The target is a universal stress protein from Sphingomonadales. Its binding site comprises an exposed β-strand, the neighbouring loops and largely nonpolar patches on the flanking helices.

Target sequence: MEGRQMYSSILVPIDLDEPSSWSKAVPAACALARCFAARLTLATVVEDSVATRQVQWSAIGYRKLVSTAKARLSSLGDDLIQDLPFETMVGTGSIGGGILTLAGQVEADLIVLSSHRPAMRDWLIGAHASRVVRHASQSVLVVRE

Starting minibinder, 71 residues: MEPLFILIFRDKDGKPDPVVVVFDEETNKVIIRATPGGPDARENAEEAKRAFRAIAEDENKPDAEIVDYDD

In silico complex, binder last:
């Protein structure tokens, strides 16, 4: 009777400063969202070390850093995604921990990551991707560039 | 030759259970490799095949025969 819906909520974490983090991952996630009628969330994490260096003891500066990241993420999504609704989220903390927290918040059943070429030697042992793969309760799709 | 993607499922213990999807340009075949002997290998391979088809149709990928290898 009911076929299993393969995905209902897809999280795509990206690095706003690295186009290779989205050039393959976002199109792949869009294809899956389109095919399975899944919710699509673009996400980025403002790492604690970056926040500390750039805002230096300012709560106002910290909120501006986060709001700027969200604006950049929304603009990027508008450029990349023309035919699907999507949401944007900004996490904080460590990159891997932030991704996992956001995945829980949107009830993701798939996390889509990309591996940077030619840094393929970090594919399975890269710190952030490896941490997500080891600790996620969700399925993880790793797309090669 | 480079993998197209790796789809990582969770087994009953929560451990990663990957399926690797590779395109072989010489034979024009898509090779799906699930964990050998795993209790979910067939189901995971079928799910990875469905994911590949969705992505391929959207990106106009080659019409390639899908082969499931169990080493």
């Amino acid at each position: 009777m009911e076929g299993r819906q393969m995905y209902s909520s897809i999280l795509v974490p990206i690095d706003l400063d690295e186009p290779s983090s989205w050039s393959k991952a976002v199109p792949a996630a869009c294809a899956l969202a389109r095919c399975f009628a899944a919710r699509l969330t673009l996400a980025t994490v403002v790492e604690d070390s970056v926040a500390t260096r750039q805002v230096q003891w300012s709560a106002i500066g910290y909120r501006k850093l986060v709001s700027t990241a969200k604006a950049r993420l929304s603009s990027l999504g508008d450029d990349l995604i023309q035919d699907l609704p999507f949401e944007t989220m900004v996490g904080t903390g460590s990159i891997g921990g932030g991704i996992l927290t956001l995945a829980g918040q949107v009830e993701a059943d798939l996390i889509v990551l990309s591996s940077h070429r030619p840094a393929m030697r970090d594919w399975l042992i890269g710190a952030h991707a490896s941490r997500v793969v080891r600790h996620a309760s969700q399925s993880v799709l790793v797309v090669r560039e | 030759m480079e993998p197209l993607f790796i789809l990582i499922f969770r087994d009953k213990d929560g451990k990663p259970d990957p399926v690797v999807v590779v395109f072989d340009e010489e034979t024009n075949k898509v090779i799906i490799r699930a964990t050998p002997g795993g209790p979910d290998a067939r189901e995971n391979a079928e799910e990875a095949k469905r994911a590949f088809r969705a992505i391929a149709e959207d990106e106009n990928k080659p019409d390639a025969e899908i082969v499931d290898y169990d080493d």

The binder's first strand pairs with the backbone of target Val140, Val142 and Arg144, while its first helix lies against target Met6, Leu32 and Cys35. The structures and binding effects described here, however plausible, are computed rather than measured. Each candidate is built on and compared with the baseline, the best design so far.

The first candidate carries I8D/F9Y on the pairing strand. Binder Ile8 sits against target Val133 and Val140, while Phe9 grazes target Ser139. Introducing these mutations sharply lowers predicted affinity. The binder cannot be placed reliably, plausibly because aspartate brings a charge into a nonpolar patch, although the tyrosine may contribute.

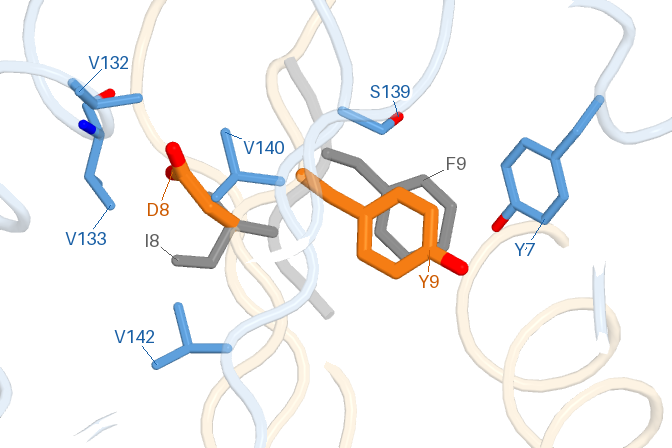
I8D/F9Y laid onto the baseline pose near target Val133, Ser139 and Val140, with old side chains gray, new ones orange and target residues blue. The close-ups each come from a single predicted structure, whose polar contacts are dashed; the text counts only contacts that most of the models share.

E47R/R50A changes two binder helix residues that both rest on target Met6. In comparison to the baseline, this candidate shows essentially no change in predicted affinity. Arg47 keeps the contact but approaches the like charge of target Arg4, and Ala50 only brushes target Met6 and Phe36. Neither original side chain appears essential.

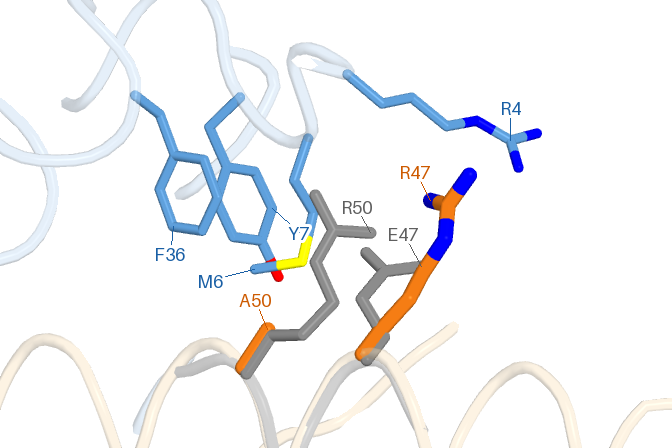
E47R/R50A beside target Arg4, Met6 and Phe36.

In P3S/D58S, the replaced Pro3 lightly contacts target Arg144, while Asp58 touches target Ala31 and forms a salt bridge with Arg34. The pair can be regarded as neutral for modelled binding. Ser3 hydrogen-bonds to target Lys24, and Ser58 retains the Ala31 contact, suggesting that the lost salt bridge is dispensable or compensated.

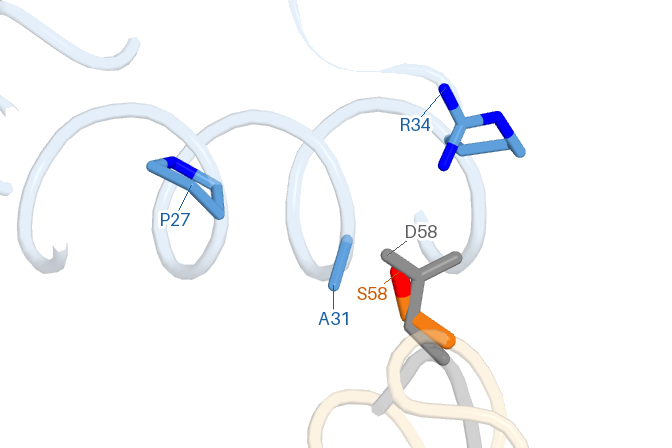
D58S near target Pro27, Ala31 and Arg34.

E2H/E47H replaces the binder glutamates lying against target Arg144 and Met6, respectively. The computed consequence is that binding holds. Both histidines make only glancing contact, so neither glutamate seems to anchor the interface.

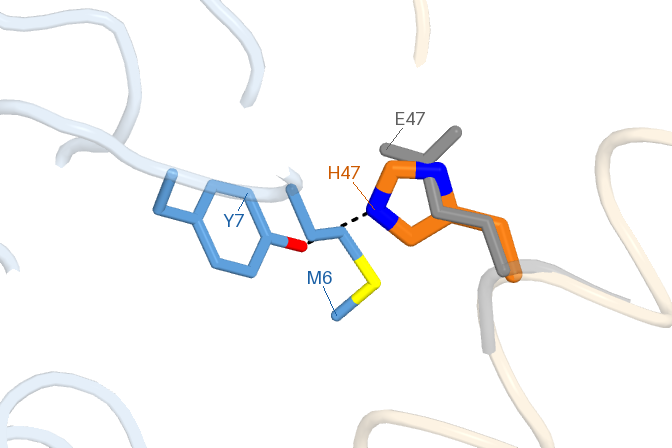
E47H beside target Met6 and Tyr7.

E2D/A51M shortens Glu2, next to target Arg144, and enlarges Ala51, which scarcely reaches target Met6 and Leu32. This candidate is a weaker predicted binder than the baseline. Asp2 forms a salt bridge with Arg144, and Met51 reaches target Tyr7, Leu32 and Phe36, but binder Arg50 loses its contact with Met6. Methionine may be too long for the helix to seat well, though its effect is not isolated.

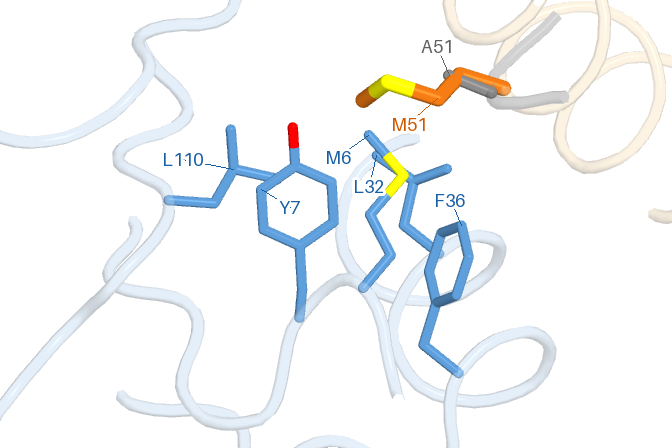
A51M among target Tyr7, Leu32 and Phe36.

I6L/L7Y alters the middle of the binder strand, where Ile6 contacts target Trp123 and Leu7 contacts target Leu141. These mutations push predicted binding steeply downward. Leu6 keeps its backbone hydrogen bond to target Val142 but loses its side-chain packing, while the new tyrosine hydrogen-bonds to target Tyr7. Losing a β-branched residue, well suited to strands, or crowding the interface with a ring could outweigh that added bond.

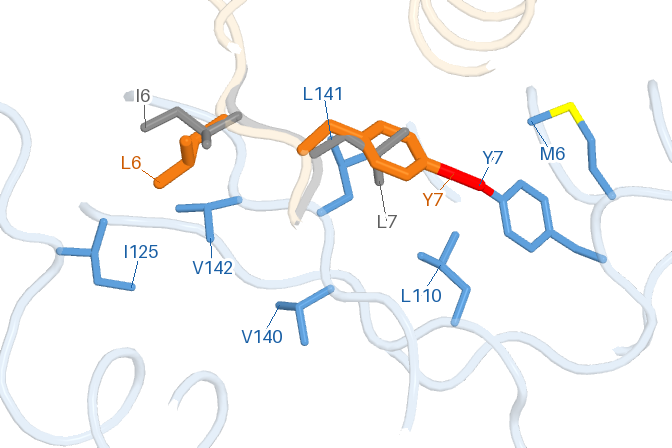
I6L/L7Y near target Tyr7, Leu141 and Val142.

I8N/R50D replaces Ile8, which covers target Val133 and Val140, and Arg50, which leans on target Met6. Introducing the pair greatly lowers expected affinity, and no dependable binding geometry emerges. Since position 50 has accepted alanine, a polar residue at position 8 is the likelier cause, although an acid at 50 may have its own cost.

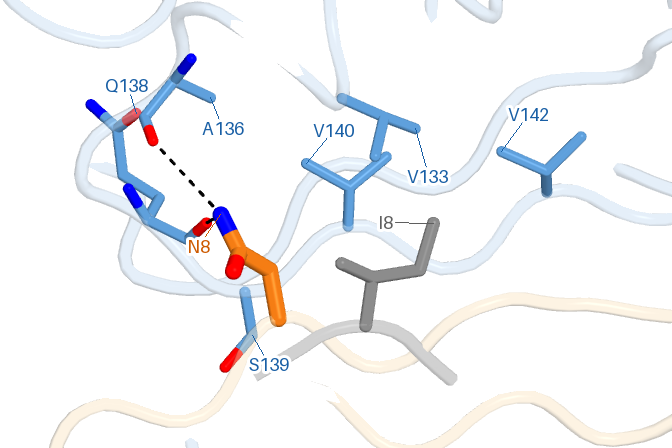
I8N with target Val133, Val140 and Val142.

P3V/E59L changes Pro3, in marginal contact with target Arg144, and Glu59, which has no persistent partner on the target. Compared with the baseline, the candidate shows a gain in predicted affinity, and both mutations are carried forward. Val3 now rests against target Pro118, while Leu59 makes no lasting contact and binder Asp58 loses its salt bridge. Valine may help through nonpolar packing and a backbone better suited to a strand, but leucine could also stabilize the helix.

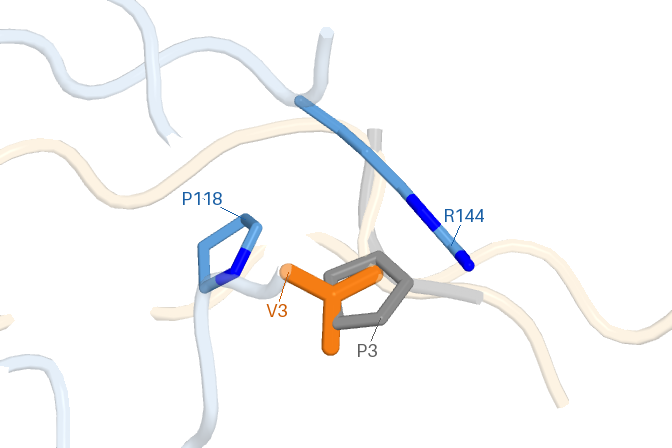
P3V near target Pro118 and Arg144.

R33W/A54M alters Arg33, which reaches target Met120 from the binder's third strand, and Ala54, which faces target Cys35 from the helix. The pair amounts to a major downgrade in modelled binding. With no trustworthy pose, contacts cannot explain the result. Methionine may overfill the space between the helices, or tryptophan may disturb the sheet.

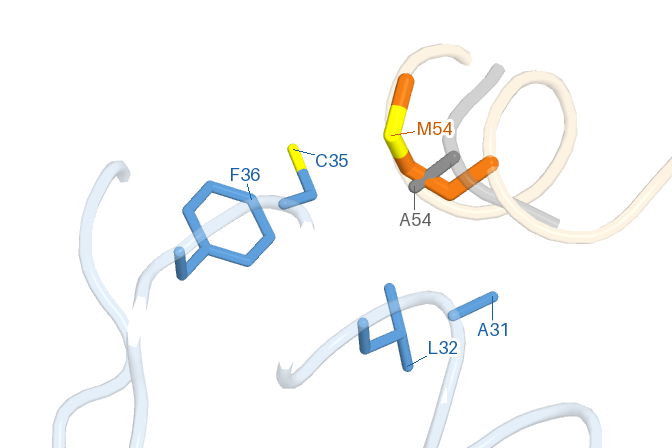
A54M beside target Ala31, Leu32, Cys35 and Phe36.

I8L/R10T replaces Ile8, here touching target Trp123, Val133 and Val140, and Arg10, which hydrogen-bonds to the backbone of target Val133 and Ala136. The predicted consequence is that binding worsens greatly. Leu8 still meets both valines but not Trp123, and Thr10 merely skims the target loop. Threonine is probably too short to supply the hydrogen bonds, and leucine's shape may add to the loss.

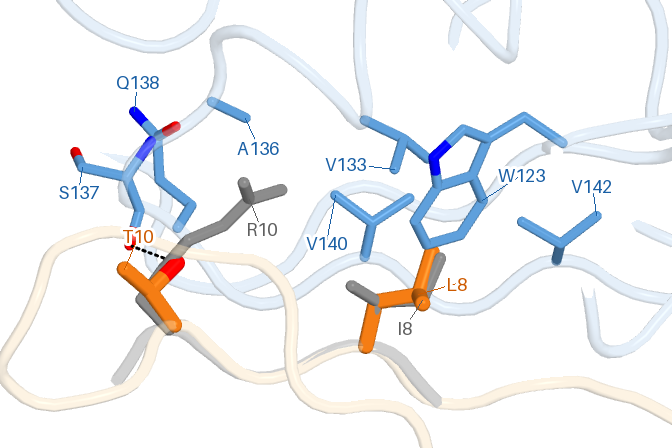
I8L/R10T with target Trp123, Val133, Ala136 and Val140.

L4H/I8L combines the same Ile8 mutation with a change at Leu4, whose backbone pairs with target Arg144. This candidate is a far weaker predicted binder than the baseline, and its position on the target is uncertain. The two poor results with I8L cast suspicion on leucine there, but neither separates it from its partner mutation.

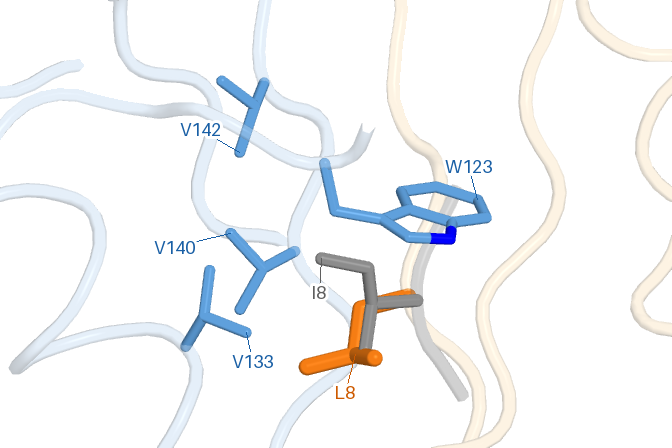
I8L among target Trp123, Val133, Val140 and Val142.

E47I/A51V alters the binder helix, where Glu47 contacts target Met6 and hydrogen-bonds to target Tyr7, and Ala51 just reaches target Met6 and Leu32. The mutations push predicted binding upward, and both join P3V/E59L in the baseline. Ile47 stays on Met6, while Val51 fits against target Leu32 and Leu141. Valine plausibly fills a small hydrophobic gap without methionine's length, though isoleucine may share the credit.

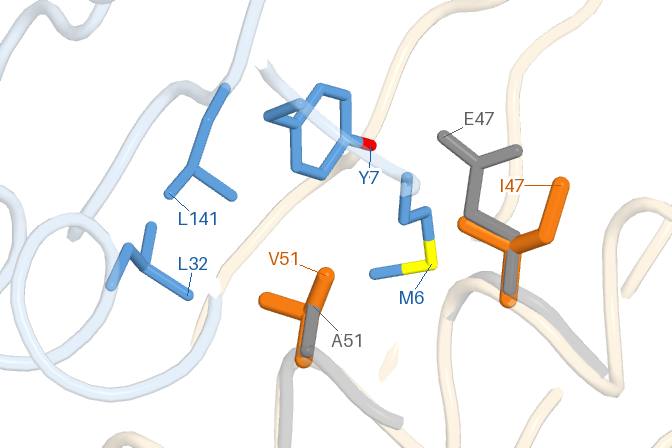
E47I/A51V with target Met6, Tyr7, Leu32 and Leu141.

F5L/L7W changes two binder residues that lie on target Leu141, with Phe5 also touching target Val143. Introducing them lowers computed affinity substantially. Leu5 keeps both contacts, and Trp7 adds target Leu32 and a hydrogen bond to target Tyr7. However, the binder shifts, and its Val3 and Ile6 leave target Pro118. As with tyrosine, a large ring at position 7 may cost more in fit than it adds in contact.

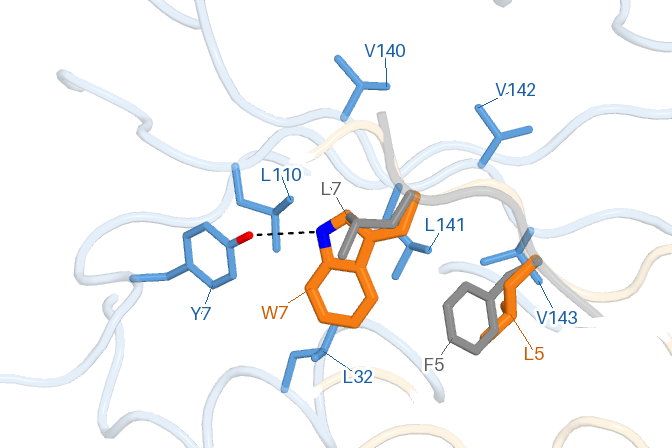
F5L/L7W near target Tyr7, Leu32, Leu141 and Val143.

E2V/R10M replaces Glu2, salt-bridged to target Arg144, and Arg10, bonded to the backbone of target Val133 and Ala136. Relative to the baseline, the candidate shows a large loss of predicted affinity. Val2 has no stable contact, Met10 only grazes the loop, and binder Ile8 loses its packing against target Val140. Because position 2 has tolerated histidine, methionine's inability to donate side-chain hydrogen bonds is the more likely explanation.

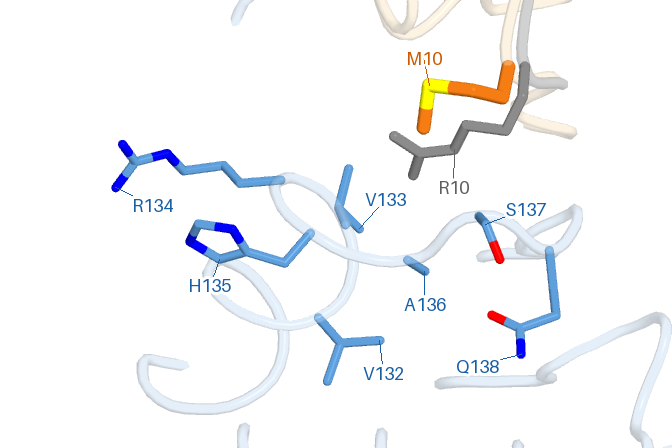
R10M beside target Val133, Ala136 and Ser137.

I8V/R10K trims Ile8, seated on target Val133 and Val140, and exchanges the loop-binding Arg10 for another basic residue. The pair can be considered neutral for predicted binding, and the baseline is retained. Val8 keeps the Val133 contact and the strand pairing, while Lys10 hydrogen-bonds to the backbone of target Arg134 and Ala136. A β-branched hydrophobe and a long hydrogen-bond donor appear to preserve what these positions need.

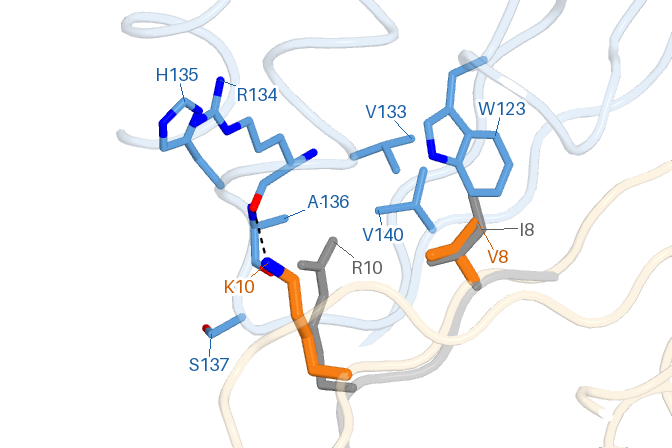
I8V/R10K with target Val133, Arg134, Ala136 and Val140.

V3Q/V51W replaces Val3, against target Pro118, and Val51, against target Leu32 and Leu141. The modelled consequence is that binding worsens severely, leaving no credible pose. Tryptophan probably exceeds the space at position 51, consistent with the methionine result, although glutamine may also weaken the Pro118 contact.

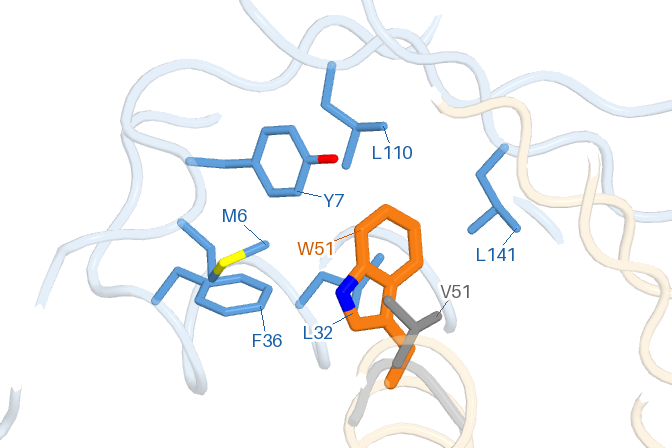
V51W among target Tyr7, Leu32, Phe36 and Leu141.

The best design overall carries P3V/E47I/A51V/E59L. It is predicted to bind far better than the starting design, and its interface is modelled with confidence.

Final sequence: MEVLFILIFRDKDGKPDPVVVVFDEETNKVIIRATPGGPDARENAEIAKRVFRAIAEDLNKPDAEIVDYDD

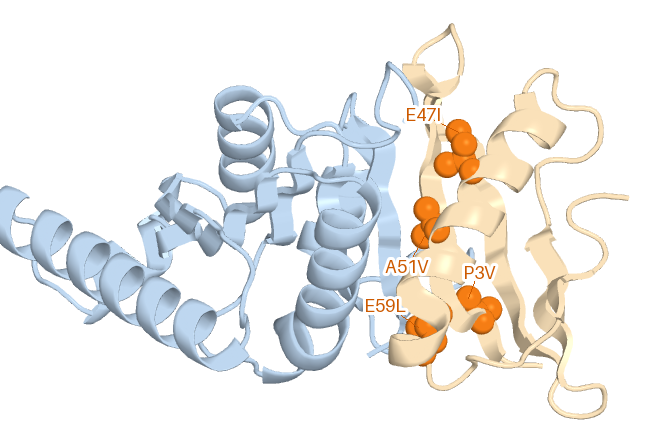
The final complex, with the target pale blue, the binder pale orange and side chains that differ from the start as orange spheres.

For this target, the predictions favor a binder strand whose positions 4, 6 and 8 pair with the backbone of target Arg144, Val142 and Val140. Nonpolar side chains support that pairing: binder Val3 and Ile6 meet target Pro118, Phe5 and Leu7 cover target Leu141, and isoleucine or valine at 8 meets target Val133. Position 10 appears to need arginine or lysine to reach the target backbone around Ala136. On the binder helix, the favored arrangement puts Ile47 on target Met6, a compact Val51 on Leu32 and Leu141, Ala54 on Cys35, and Ile55 on Ala28 and Leu32. Binder positions 2, 47, 50 and 58 accept some variation.

Because the mutations come in pairs, individual preferences remain inferences. The predictions argue against polar residues and possibly leucine at 8, short or nonpolar residues at 10, large aromatic rings at 7, and bulky side chains at 51 and perhaps 54, even where the extra bulk adds contacts.